# Reshaping a minibinder for a periplasmic protease

The target was a periplasmic protease, or possibly a single domain of one. Its binding site combined a β-strand, available for backbone pairing, with a neighboring helix that offered a largely hydrophobic surface.

Target sequence: MSEKKSVFADGPVLLDTPAKMLTVLTELVADDATTWRGMIDVWDTGNGAAWRVELNDDKSNQVSAKQGQYLVLTYGRLLVLDADEV

Starting minibinder, 94 residues: LDAYYPDLSEEEPEKLYKKSKDDAKNSNRFRLFVWKDKNSGDFEAIKYLIVSLKELLKVIKKGKAFDNPSSVNPVVRELIEQFEKLIKEYRRRA

Folding the sequences together gives this model.
Amino acid sequence: MSEKKSVFADGPVLLDTPAKMLTVLTELVADDATTWRGMIDVWDTGNGAAWRVELNDDKSNQVSAKQGQYLVLTYGRLLVLDADEV
Amino acid sequence: LDAYYPDLSEEEPEKLYKKSKDDAKNSNRFRLFVWKDKNSGDFEAIKYLIVSLKELLKVIKKGKAFDNPSSVNPVVRELIEQFEKLIKEYRRRA
Repeated sequence: MSEKKSVFADGPVLLDTPAKMLTVLTELVADDATTWRGMIDVWDTGNGAAWRVELNDDKSNQVSAKQGQYLVLTYGRLLVLDADEV
Repeated sequence: LDAYYPDLSEEEPEKLYKKSKDDAKNSNRFRLFVWKDKNSGDFEAIKYLIVSLKELLKVIKKGKAFDNPSSVNPVVRELIEQFEKLIKEYRRRA
């Protein structure tokens, strides 16, 4: 069994790049103990690109987080915080 | 948004592919869907999800949805590059 540190091991995860957003989404989906699934959405705002992630599980939990927000995994719950809430 | 995209774990890849392609064509928008194949529960299921996403991105990358330069293209390129790194990482664990 390989050792892998969770992206959440050091606390809240800042979604500052699209690559990090995909890495976090993939880790959540890959966890055998969860039923998370998700979508990354990218669009042109007319003043630059924007991106966000939408996550759902089989327990009717739903999370939406965008670039610049934080994801927090606490006691199996996924929470979204703004930068000024961290 | 979930009202238009029912439970991803239950959707067939072909439906997700068609919806994503239509949305990108009509809205200058790109969508990546990531899920676990419910018929598996191991690394092969994760590889399937990544490969399915990679196939969808391959169609979009060939330029039909993003023929004009846009601010979205660099973001999509970064996602594709990260997706390829993740595939390598997950296969190395197997």

At the start, binder residues 29 to 34 formed a strand alongside target G38 to V42. The binder's third helix covered target P18, L22 and T26, while its loops reached target D44 at one end of the site and V29 and D31 at the other.

All structures and outcomes here came from computational prediction, and none was measured in a lab. Each design was built from the best one so far, called the reference, and compared with it. All changes were in the binder.

## Design 1: L32->I

Predicted affinity fell with L32->I. Either residue made a backbone hydrogen bond to target I40, but binder F30 lost its side-chain contact with target V42, and binder S71 its hydrogen bond to target D44. Isoleucine branches closer to the backbone and may have unsettled these surroundings.

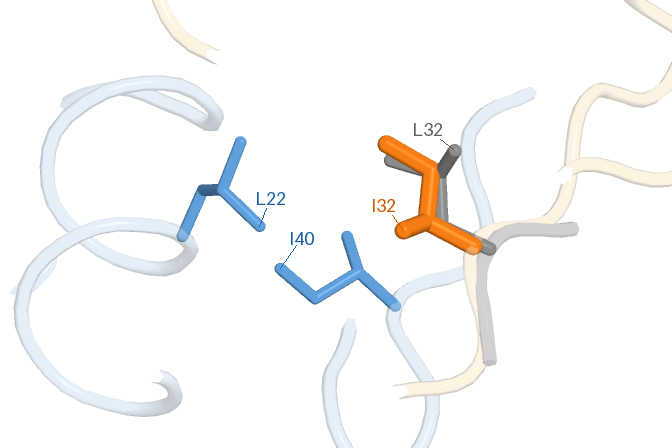
L32->I near target L22 and I40, with the old side chain in gray, the new one in orange and target residues in blue. Dashes in these pictures mark polar contacts in a single prediction; the text counts only contacts that most of the models share.

## Design 2: V34->F

With V34->F, predicted binding was weaker. Valine had rested against target L25 and V29. The ring left V29 and reached target R37 through I40 and L55, while binder R31 lost its salt bridge to target D41. Phenylalanine touched more residues, but was probably too bulky for this end of the strand.

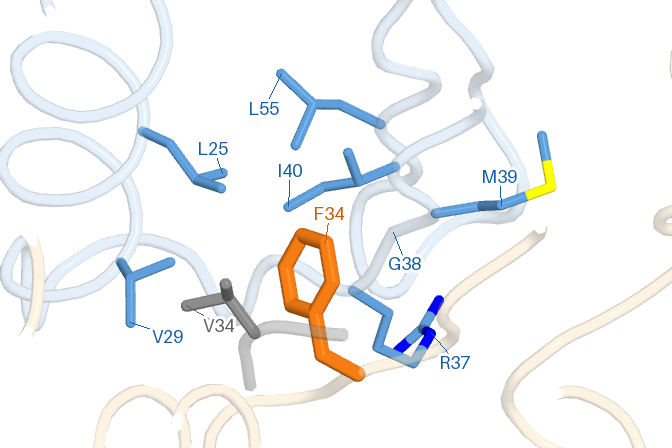
V34->F among target L25, V29, R37 to I40 and L55.

## Design 3: F30->V, F33->Y, S71->A and P74->E

Together, F30->V, F33->Y, S71->A and P74->E increased predicted affinity. On the strand, V30 kept the backbone bond to target V42, and Y33 still lay against target M39. In the third helix, A71 stayed beside target G48 but gave up serine's hydrogen bond to target D44, and position 74 had no lasting contact before or after.

Elsewhere, binder N28 and K36 gained hydrogen bonds to the target backbone, which may have helped. No single change could be credited, and all four entered the new reference.

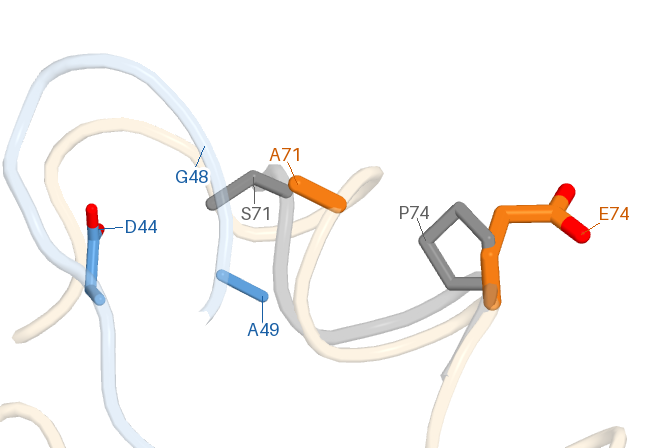
S71->A and P74->E, shown with target D44, G48 and A49.

## Design 4: E89->Q

E89->Q was predicted to be neutral and was not kept. This glutamate in the third helix had formed a salt bridge with target K4, which glutamine only grazed. Ion pairs exposed to water often contribute little, and this may have been one.

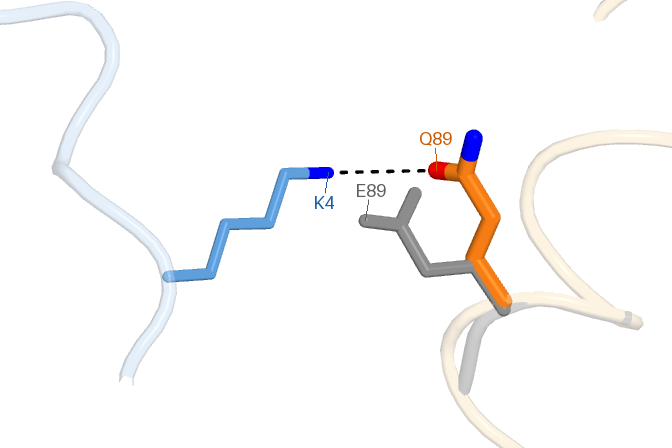
E89->Q beside target K4.

## Design 5: R29->H

Predicted affinity held about steady after R29->H, so arginine stayed. Histidine replaced the salt bridge to target D41 with a hydrogen bond and remained against target W43. This strand position apparently did not require a full positive charge.

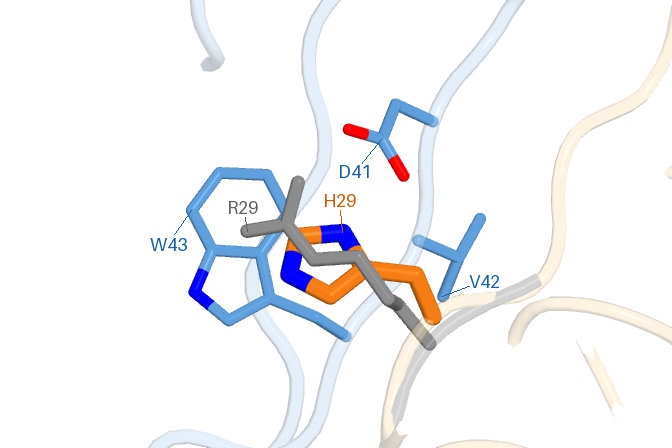
R29->H with target D41, V42 and W43.

## Design 6: L79->Y

The predicted effect of L79->Y was negative. From the third helix, leucine had nestled among target P18, L22 and I40. Tyrosine added target V42, but binder L86 parted from target L22 and binder F43 from target A30. A larger ring with a polar tip likely fitted this hydrophobic patch poorly.

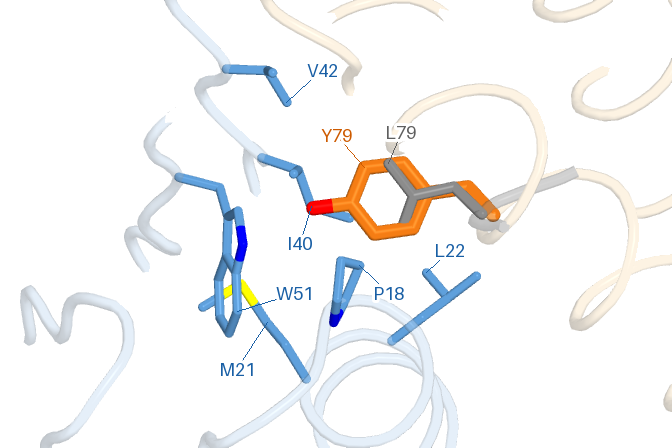
L79->Y among target P18, M21, L22, I40, V42 and W51.

## Design 7: R31->Q, P69->S and A71->V

Predicted affinity decreased when R31->Q, P69->S and A71->V were combined. On the strand, Q31 touched target M39 and D41 but lacked arginine's salt bridge. In the third helix, S69 gained a hydrogen bond to target D44, and V71 spread from target G48 to D44 and A49. Losing the charge may have outweighed those gains, though none of the three was tested alone.

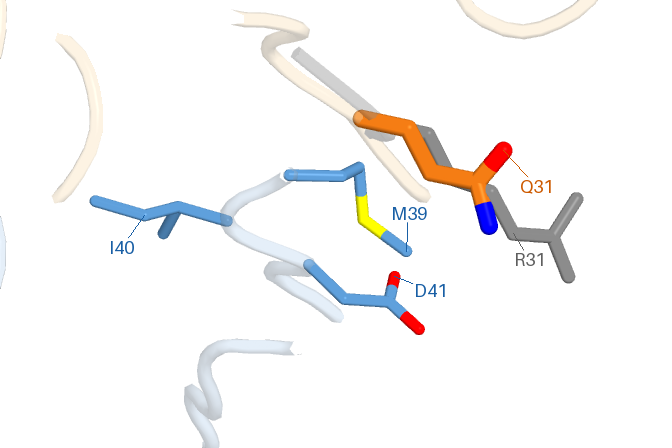
R31->Q across from target M39, I40 and D41.

## Design 8: F83->A

F83->A left predicted binding about the same and was not adopted. The ring had leaned on target L22 from the third helix, whereas alanine hardly reached it. That contact may have been dispensable, or offset as binder V34 and F43 met target V29.

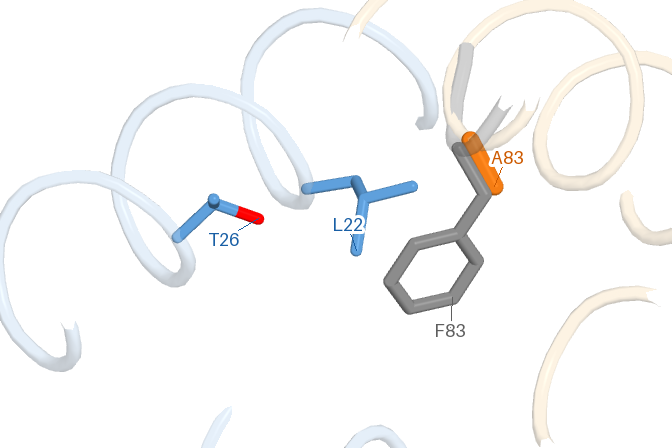
F83->A near target L22 and T26.

## Design 9: V30->A, F43->G and V72->R

The combination of V30->A, F43->G and V72->R was predicted to be deleterious. Binder A30 preserved the backbone bond to target V42, but position 43 lost touch with target A30 and position 72 with target D44. The binder also shifted on the target. Glycine can destabilize a helix, and arginine needs more room than valine, so either might have contributed.

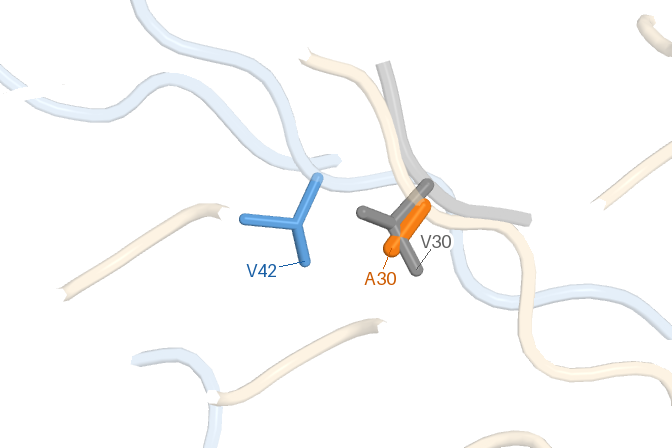
V30->A opposite target V42.

## Design 10: L32->I

Tried again on the current reference, L32->I made predicted binding stronger and was carried forward. The backbone bond to target I40 survived, although leucine's side-chain contact with it went. Binder L8 regained target R37, and binder D67 no longer sat close to the similarly charged target D44.

These contacts did not clearly explain the reversal from design 1. The backgrounds differed only by the four changes of design 3, so the effect evidently depended on context.

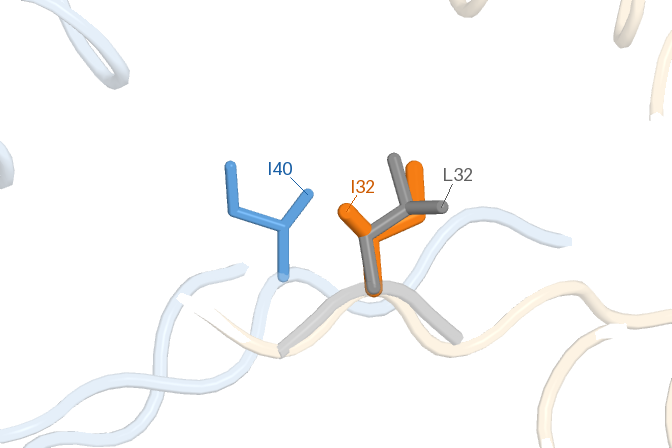
L32->I next to target I40.

## Design 11: R31->K, S40->A and D42->I

Predicted affinity rose with R31->K, S40->A and D42->I, and all three joined the reference. K31 kept a positive charge and touched target D41 as well as M39, though it lay near the positive target R52. Loop position 40 still had no stable contact.

In the second helix, binder I42 settled against target T26, V29 and A30, where aspartate had made no steady contact. This new hydrophobic patch was a plausible source of the gain, but no design isolated it.

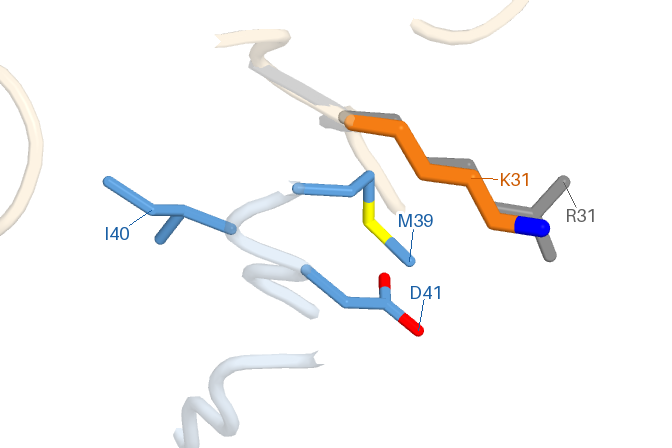
R31->K alongside target M39, I40 and D41.

## Design 12: L16->Y

L16->Y weakened predicted binding. Neither residue engaged the target from this site in the first helix, although binder L8 lost its contact with target R37. The contacts offered no direct explanation, but the larger ring may have disturbed the binder's own fold.

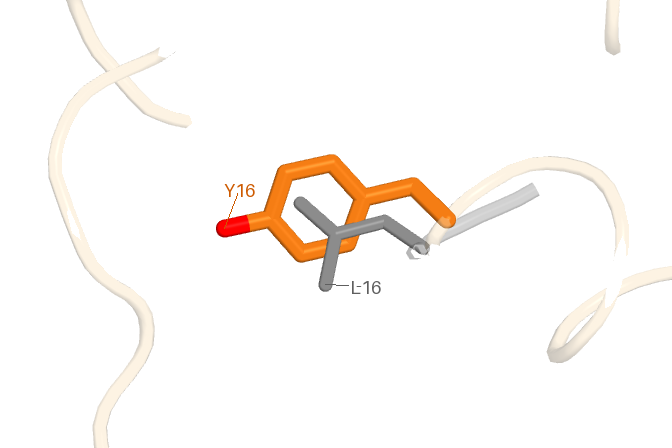
L16->Y, with no target residue close enough to draw.

## Design 13: K36->Y, E78->V and L79->Y

Predicted affinity fell sharply with K36->Y, E78->V and L79->Y. The binder could no longer be placed reliably, so its new contacts were unknown. Previously, loop residue K36 had hydrogen-bonded to the backbone of target V29, D31 and T34, while binder E78 and L79 met target P18. Removing the lysine may have compounded the penalty already seen for L79->Y alone.

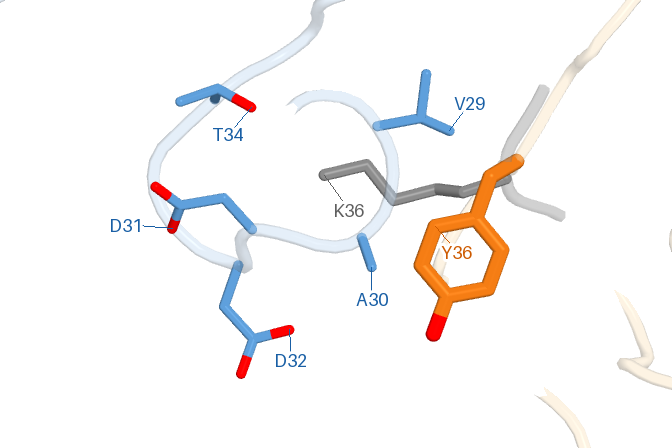
K36->Y, shown with target V29 to D32 and T34.

## Design 14: V34->F

On this reference, V34->F was predicted to be strongly deleterious. The ring kept valine's contact with target L25 and again extended to target M39, I40 and L55. Meanwhile, binder K36 lost its hydrogen bonds to target V29 and T34, and binder I42 separated from target T26. As in design 2, bulk here seemed to disrupt other interactions.

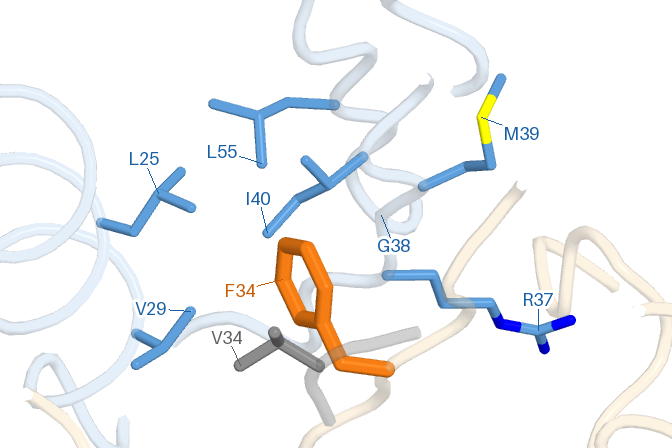
V34->F surrounded by target L25, V29, R37 to I40 and L55.

## Design 15: D7->L, I32->T, K36->S and P69->A

Predicted binding was much weaker after D7->L, I32->T, K36->S and P69->A. Positions 7 and 69 had only brushed the target, and T32 maintained the backbone bond to target I40. S36 still touched target V29 but made none of lysine's hydrogen bonds, probably because it was too short. That loss was a likely contributor, though the other changes could not be excluded.

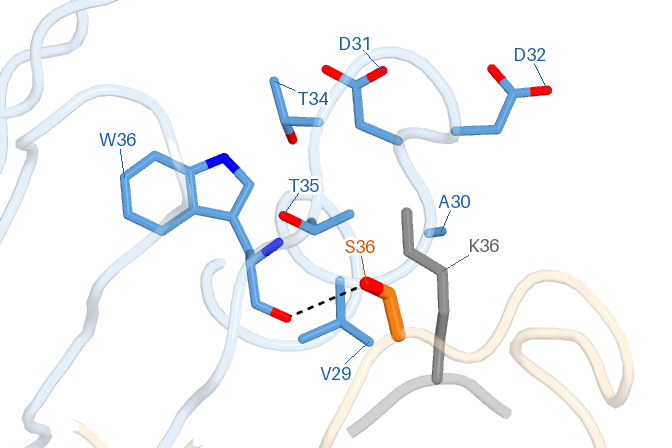
K36->S near target V29 to D32 and T34 to W36.

## Design 16: R29->H, W35->T, K36->E and P69->H

R29->H, W35->T, K36->E and P69->H together caused a large decrease in predicted affinity. H29 made the same contacts as in the neutral design 5, and positions 35 and 69 were marginal to the interface. E36 lost lysine's hydrogen bonds and put a negative charge near target D32. Glutamate's carboxylate cannot donate hydrogen bonds to backbone carbonyls, making the charge reversal the leading suspect.

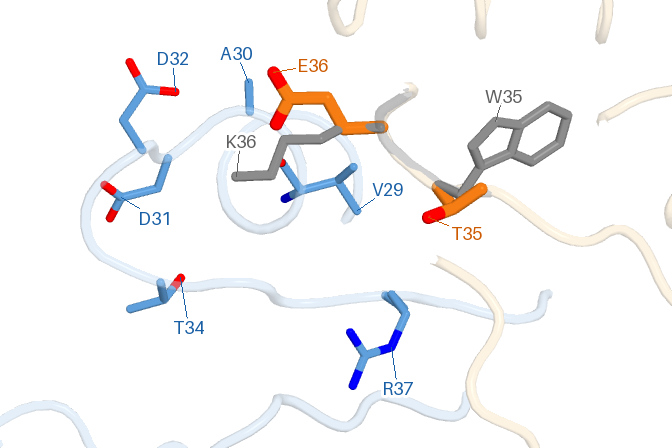
K36->E and W35->T with target V29 to D32, T34 and R37.

## The final design

Design 11 was the best overall, with a confidently modelled interface and much stronger predicted binding than the start. It carried F30->V, R31->K, L32->I, F33->Y, S40->A, D42->I, S71->A and P74->E.

Final sequence: LDAYYPDLSEEEPEKLYKKSKDDAKNSNRVKIYVWKDKNAGIFEAIKYLIVSLKELLKVIKKGKAFDNPSAVNEVVRELIEQFEKLIKEYRRRA

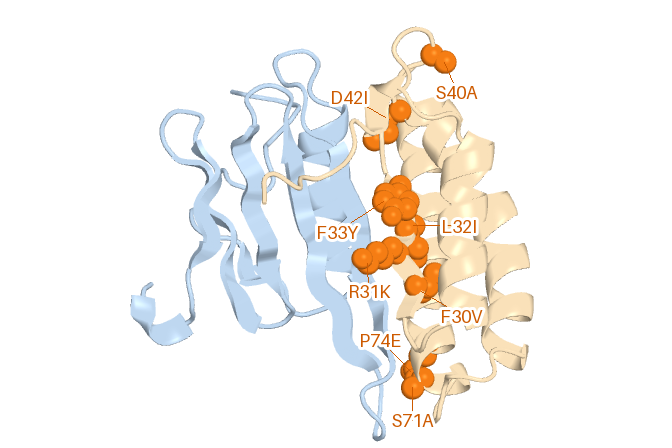
The final complex, with the target in pale blue, the binder in pale orange and side chains that differ from the start as orange spheres.

## What this target wants from a binder

The predictions favored a binder strand paired through positions 30, 32 and 34 with the backbone of target V42, I40 and G38. Compact valine suited position 34, while the choice of leucine or isoleucine at 32 depended on the surrounding sequence. Facing target D41, either arginine or histidine served at 29, and a positive residue seemed preferable at 31.

Against the target helix, they favored aliphatic side chains: leucine at binder position 79 and probably isoleucine at 42. Binder V75, Q82 and L86 also lined this surface but were never varied, while F83 and E89 each tolerated a replacement. Lysine at 36 appeared to anchor the loop to the target backbone, since every design replacing it lost much predicted affinity, although each carried other changes too.

The predictions argued against phenylalanine at 34, tyrosine at 79 or 16 and, less directly, a short, aromatic or acidic residue at 36. At both 34 and 79, a modest hydrophobic side chain was favored over a ring that touched more of the target.